Mutating a Minibinder Against a Sulfur Carrier Protein

A tyrosine projected from a loop of the target, the molybdopterin synthase sulfur carrier subunit from Acidobacteriota. Beside it lay strands rich in leucine and phenylalanine, bordered by charged residues, and a 91-residue minibinder set two helices across this surface. All structures and outcomes described here were computed, and none was measured.

Target sequence: MPASTAKENIEIDLLFFGATADISGVRRVKRRVSPEIKVSKMLEQVLGEYPKLSTLKLLVSLNREYSTGHEIIHDNDELAIFTAVSGG

Starting binder: SPDEREEARLLREVERLVRELVELAVKEGPDGMEVAEYLQEMLARIVAVKDLRKRIKKLKTLIAIMEASIAHLKRVLRRRAREAGGGAEEE

The predicted pose of the binder on its target:
């Protein structure tokens, strides 16, 4: 039995649009993450990597649908990070 | 109904924003086109939501995202104009 039965990391696309891309310095990046990770947990990791994103009011979509944060992310999923604040 | 009138108003605003977003995206290039396509797909999914009140809430959020994206594309294009030698034109 392989020693990795407790995990098979998944690979996802992480997309940054608008001001979030300015902060991250990238528009699209692949990430290896724990299987069965929730969107809310993945967002915590993104905020840890790019702390300045916490200055923005963020919205997240999973596969082009708004996310509540409770969804489980699967292999090859696409997670997009937006800000909905127009600077108004 | 009031909710149907509200949705109609929001859809007219979205239509206006889509036109502006696409116009800016064409000028910006592939990155702008990617965000424009992404947001238009989100709109298509919102329109398919059967619950009218849910559609209204999601449309309001999408409008805010589109406004932020438009503002950002405008900033990118202004920056590029300066870098492409527009500095002499700005004097």
């Amino acid at each position: 039995m392989p020693a990795s039965t407790a995990k098979e990391n998944i690979e996802i696309d992480l997309l940054f649009f608008g001001a979030t891309a300015d902060i991250s310095g990238v528009r699209r990046v692949k990430r290896r993450v724990s299987p069965e990770i929730k969107v809310s947990k993945m967002l915590e990791q993104v905020l840890g990597e790019y702390p300045k994103l916490s200055t923005l009011k963020l919205l997240v979509s999973l596969n082009r649908e708004y996310s509540t944060g409770h969804e489980i992310i699967h292999d090859n999923d696409e997670l997009a990070i937006f800000t909905a604040v127009s600077g108004g | 109904s009031p909710d149907e009138r509200e949705e109609a108003r929001l859809l007219r605003e979205v239509e206006r924003l889509v036109r502006e977003l696409v116009e800016l995206a064409v000028k910006e290039g592939p990155d702008g086109m990617e965000v424009a396509e992404y947001l238009q797909e989100m709109l298509a999914r919102i329109v398919a939501v059967k619950d009218l009140r849910k559609r209204i809430k999601k449309l309001k959020t999408l409008i805010a995202i589109m406004e932020a994206s438009i503002a950002h594309l405008k900033r990118v294009l202004r920056r590029r104009a300066r870098e492409a030698g527009g500095g002499a034109e700005e004097e």

The binder's second helix ran past target F17, F82 and R64, while its third reached from the loop tyrosine, Y66, to target G18 and D22. Each variant was made from the best design so far, called the reference, and compared with it. All mutations were in the binder.

The first variant combined M to A at position 42 with E to D at position 67. M42 had rested against target R64, Y66 and F82, while E67 had no steady partner. With these mutations applied, binding was predicted to weaken greatly. A42 only grazed target R64, and D67 target S86. Removing a long nonpolar side chain probably left a hollow in the interface, although the two effects were not separated.

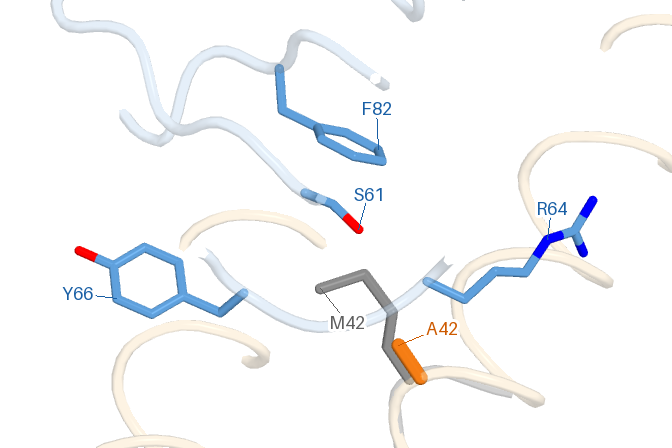
M to A at position 42 beside target S61, R64, Y66 and F82, with the old side chain gray, the new one orange and target residues blue. Dashes in these pictures mark polar contacts in a single prediction; the description keeps to bonds found in a majority of the models.

Next came H to I at position 72. In the third helix, H72 had formed hydrogen bonds to target D22 and the backbone of G18. In the prediction, this variant came out far behind the reference. It could not be placed reliably on the target, perhaps because an isoleucine side chain can form neither bond.

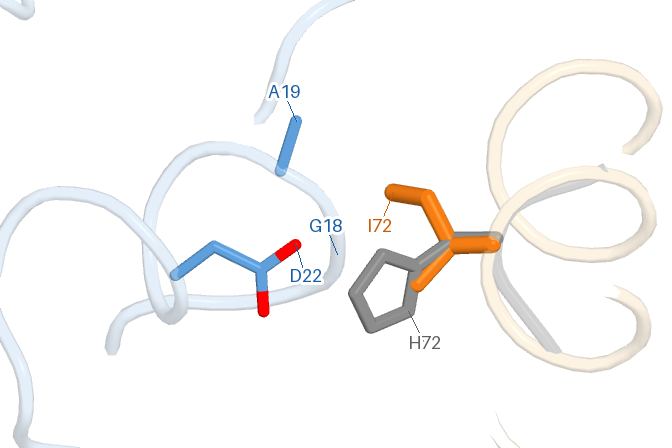
H to I at position 72, laid onto the earlier pose, with target G18, A19 and D22.

The mutation T to V at position 61 altered a third-helix residue lying against target Y66. The variant was expected to bind far better, and it became the reference. V61 still met Y66, while binder H72 gained contact with target A19 and binder A64 lost contact with target A84. Valine has a methyl where threonine has a hydroxyl, which probably suited the aromatic ring better.

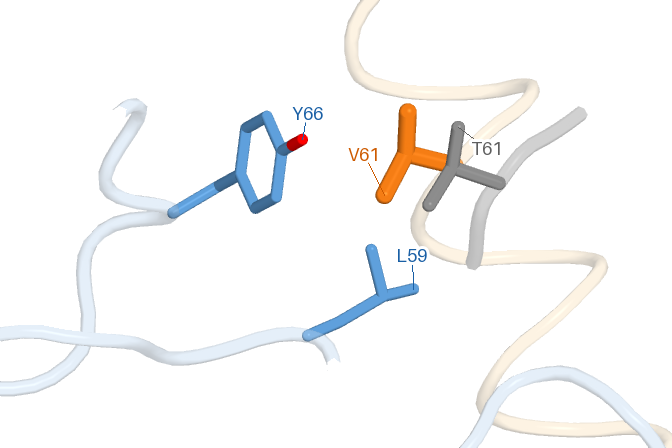
T to V at position 61, with target L59 and Y66.

Y to F at position 38 was paired with V to K at position 47. Y38 had nestled among target L15, F17, A80 and F82 and hydrogen-bonded to S61 and the R64 backbone; V47 had no lasting contact. Together the mutations gave a severely compromised predicted affinity. F38 kept the nonpolar contacts but neither hydrogen bond, and K47 found no partner. The missing hydroxyl was the likelier cause, though K47 might have disturbed the binder itself.

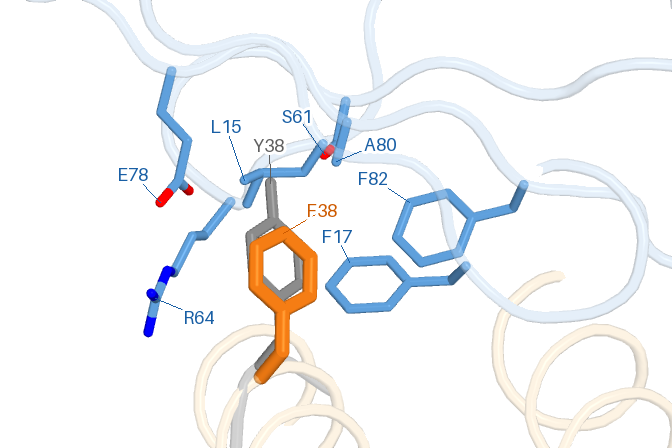
Y to F at position 38, with target L15, F17, S61, R64, E78, A80 and F82.

Another variant joined K to I at position 58 with R to L at position 75. K58 had brushed target Y66, and R75 had no regular contact. The computed effect on binding was strongly unfavorable. I58 met target R64, L75 stayed unengaged, and the binder shifted, gaining some contacts but losing others, including the hydrogen bond from its Y38 to target S61. Neither mutation could be blamed alone.

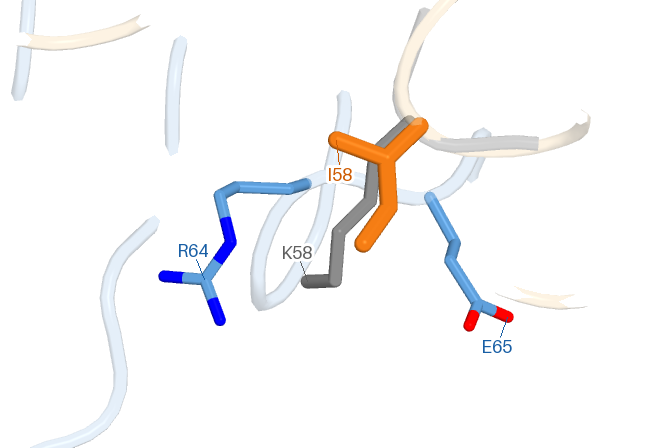
K to I at position 58, with the old binder laid onto the new pose beside target R64 and E65.

E to K at position 67 reversed the charge of a third-helix residue with no steady hold on the target. This made essentially no difference to predicted binding, and it was not kept. K67 was equally unengaged, which suggested that charge mattered little there.

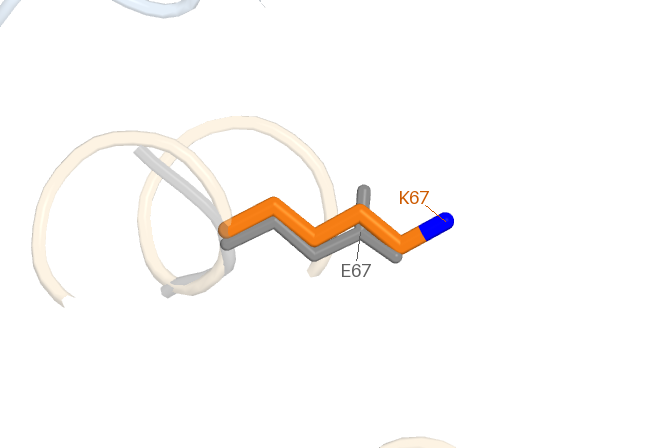
E to K at position 67, with no target residue near enough to draw.

In the second helix, E to D at position 41 accompanied R to N at position 45. Both old residues had touched target R64, and R45 had formed a salt bridge with target E65. With both shortened, modelled binding persisted about unchanged, and the reference stood. D41 lost contact and N45 only skimmed R64. The binder moved, however, bringing its K57 to target E65 and its K58 to the target N63 backbone, which may have compensated.

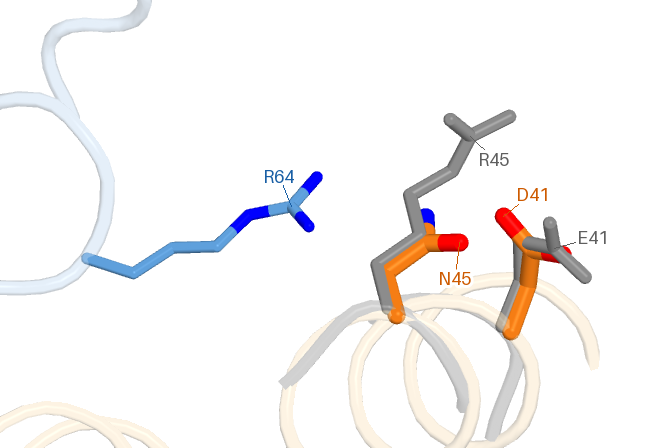
R to N at position 45 and E to D at position 41, with the old binder laid onto the new pose beside target R64.

H to L at position 72 replaced the histidine that now lay against target G18 and A19 and hydrogen-bonded to D22. This variant finished far behind the reference in predicted binding. L72 retained only the G18 contact. Together with the isoleucine result, this implied that the site needed a polar partner for D22 more than it needed nonpolar bulk.

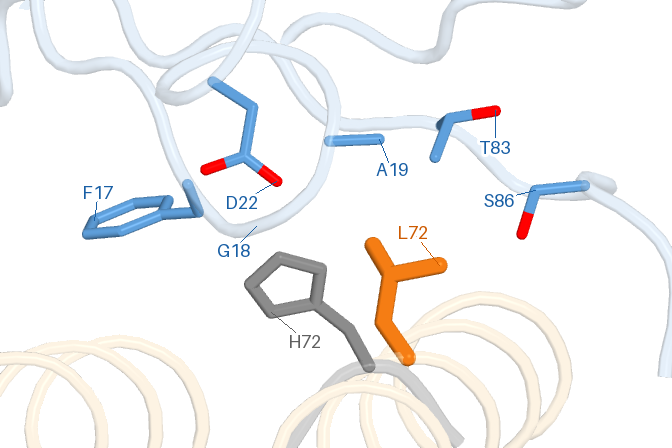
H to L at position 72, with target F17, G18, A19, D22, T83 and S86.

V to K at position 49, in a loop, came with K to F at position 57, in the third helix. Neither old residue had engaged the target consistently. The variant was predicted to bind better and became the reference. K49 formed a salt bridge with target E65, and F57 settled against target Y66. Charge pairing, aromatic packing or both could have supplied the gain.

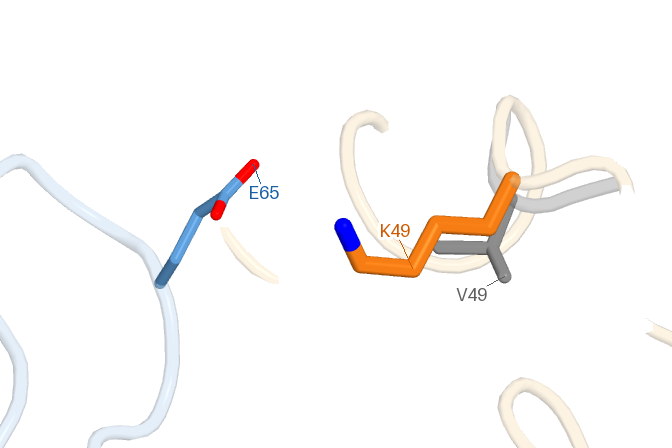
V to K at position 49, with target E65.

A to R at position 64 enlarged a residue that, in this reference, touched target A84. Introduced into the binder, it left predicted affinity roughly conserved and was not retained. The new arginine made only glancing contact with A84, so its length and charge apparently found little use.

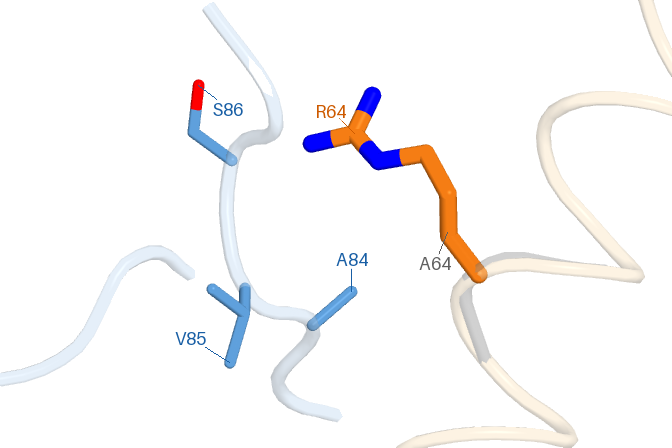
A to R at binder position 64, with target A84, V85 and S86.

R to H at position 45 changed a side chain lying along target R64 and E65. Its computed effect on binding was neutral, and the reference stood. H45 reached the same residues, suggesting that these contacts did not require arginine.

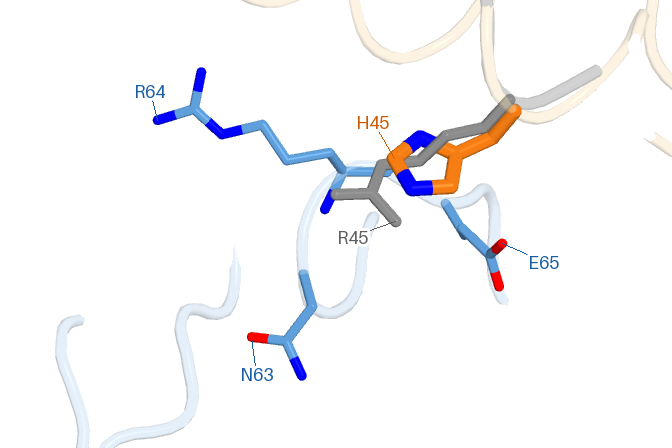
R to H at position 45, with target N63, R64 and E65.

F to N at position 57 was combined with E to A at position 67. F57 had leaned on target Y66, while E67 had just reached target S86. The pair was predicted to impair binding. N57 lost the tyrosine contact, and A67 lightly touched target V85. Since position 67 had tolerated a charge reversal, loss of the aromatic ring was the more plausible cause.

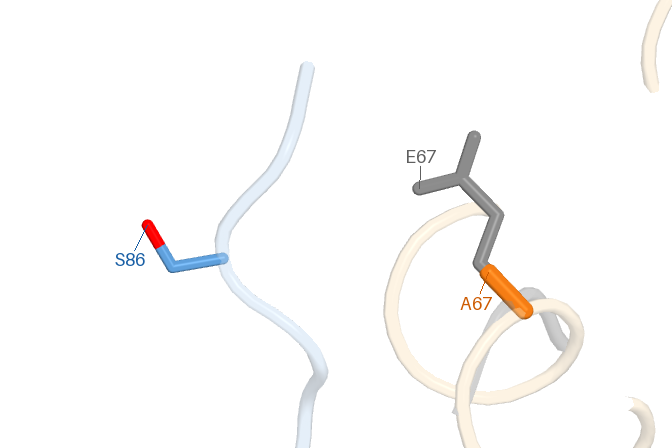
E to A at position 67, with target S86.

The next variant carried K to H at position 58 and V to P at position 61. K58 had hydrogen-bonded to the backbone of target Y66, and V61 had sat against the same residue. With both mutations applied, binding was expected to strengthen, and this became the reference. H58 and P61 both pressed against Y66, and binder F57 gained contact with target T68. Proline often disrupts helices, but like valine it offers a compact nonpolar surface. The two new rings may have fitted the tyrosine more closely, though their shares were not isolated.

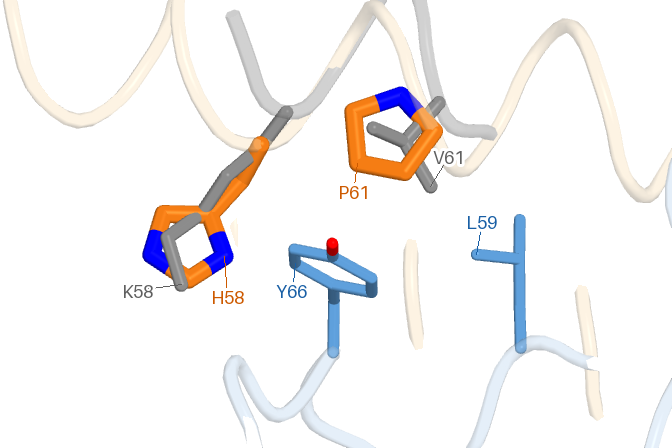
V to P at position 61 and K to H at position 58, with target L59 and Y66.

Y to K at position 38 was made alongside M to V at position 42. Y38 had covered the target's nonpolar strands and bonded to S61, while M42 had contacted target S61, R64 and Y66. The prediction placed this variant far behind the reference. No dependable bound arrangement emerged. Putting a charge on the nonpolar patch while shortening its neighbor probably undid the center of the interface.

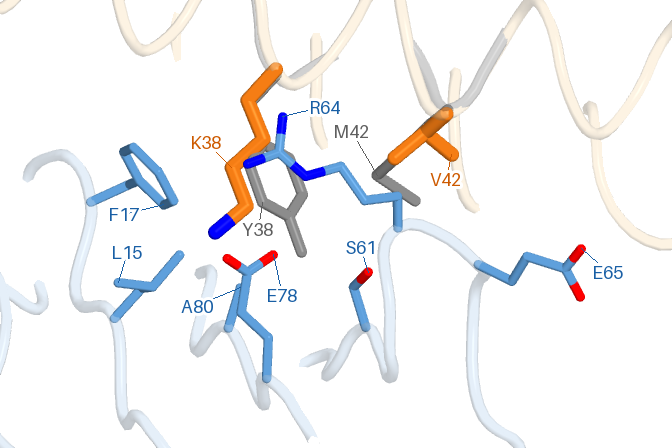
Y to K at position 38 and M to V at position 42, laid onto the earlier pose, with target L15, F17, S61, R64, E65, E78 and A80.

L to I at position 39 was coupled with R to K at position 45. L39 had touched target F82, and R45 target R64. The variant was expected to bind about equally well and was not adopted. I39 lost its contact, while K45 lay along target R64 and E65 and hydrogen-bonded to the N63 backbone. The loss and gain may have cancelled, or both may have been minor.

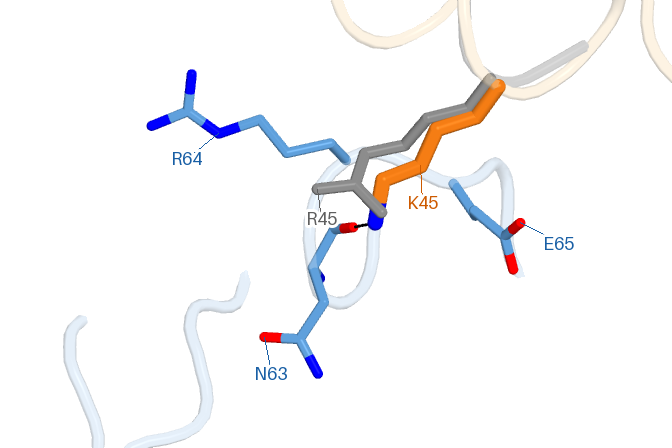
R to K at position 45, with target N63, R64 and E65.

E to V at position 41 removed an acidic group from beside target R64. The resulting predicted affinity was about conserved, and the reference was unchanged. V41 still met R64, so a negative charge seemed unnecessary here.

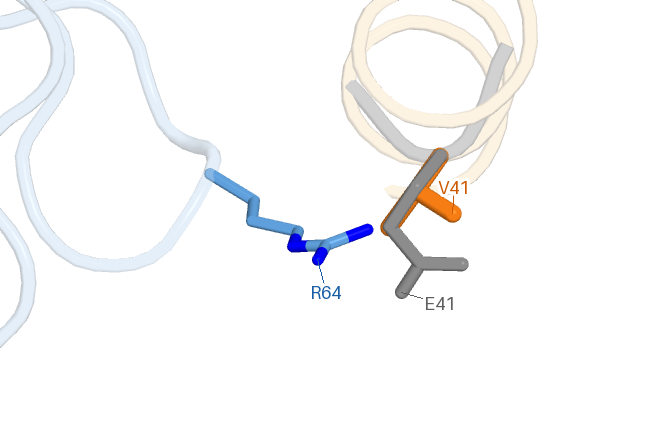
E to V at position 41, with target R64.

The best design was therefore the variant that introduced H58 and P61 while inheriting K49 and F57. It was predicted to bind far better than the start, with a confidently modelled interface.

Final binder: SPDEREEARLLREVERLVRELVELAVKEGPDGMEVAEYLQEMLARIVAKKDLRKRIFHLKPLIAIMEASIAHLKRVLRRRAREAGGGAEEE

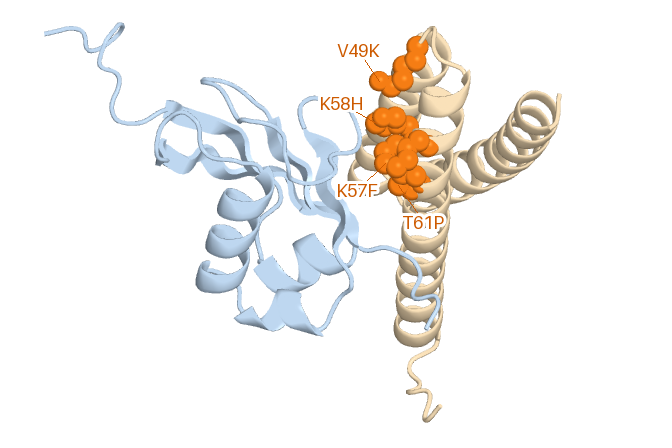
The final complex, with the target pale blue, the binder pale orange and side chains that differ from the start as orange spheres.

The predictions favored a binder with tyrosine at position 38, its ring covering target L15, F17, A80 and F82 and its hydroxyl bonded to S61. They also favored a long nonpolar methionine beside it at position 42, although both positions were changed only in paired mutations. At position 72 they preferred histidine, hydrogen-bonded to target D22. The gains clustered around target Y66, where a compact nonpolar residue at binder position 61 had the clearest support. Rings at positions 57 and 58, and a lysine at 49 facing target E65, belonged to favorable pairs.

Binder positions 39, 41, 45, 64 and 67 appeared more permissive. The changes the predictions advised against were an aliphatic residue at 72, loss of the hydroxyl or ring at 38, a shorter side chain at 42, a small polar residue at 57, and isoleucine at 58 combined with leucine at 75.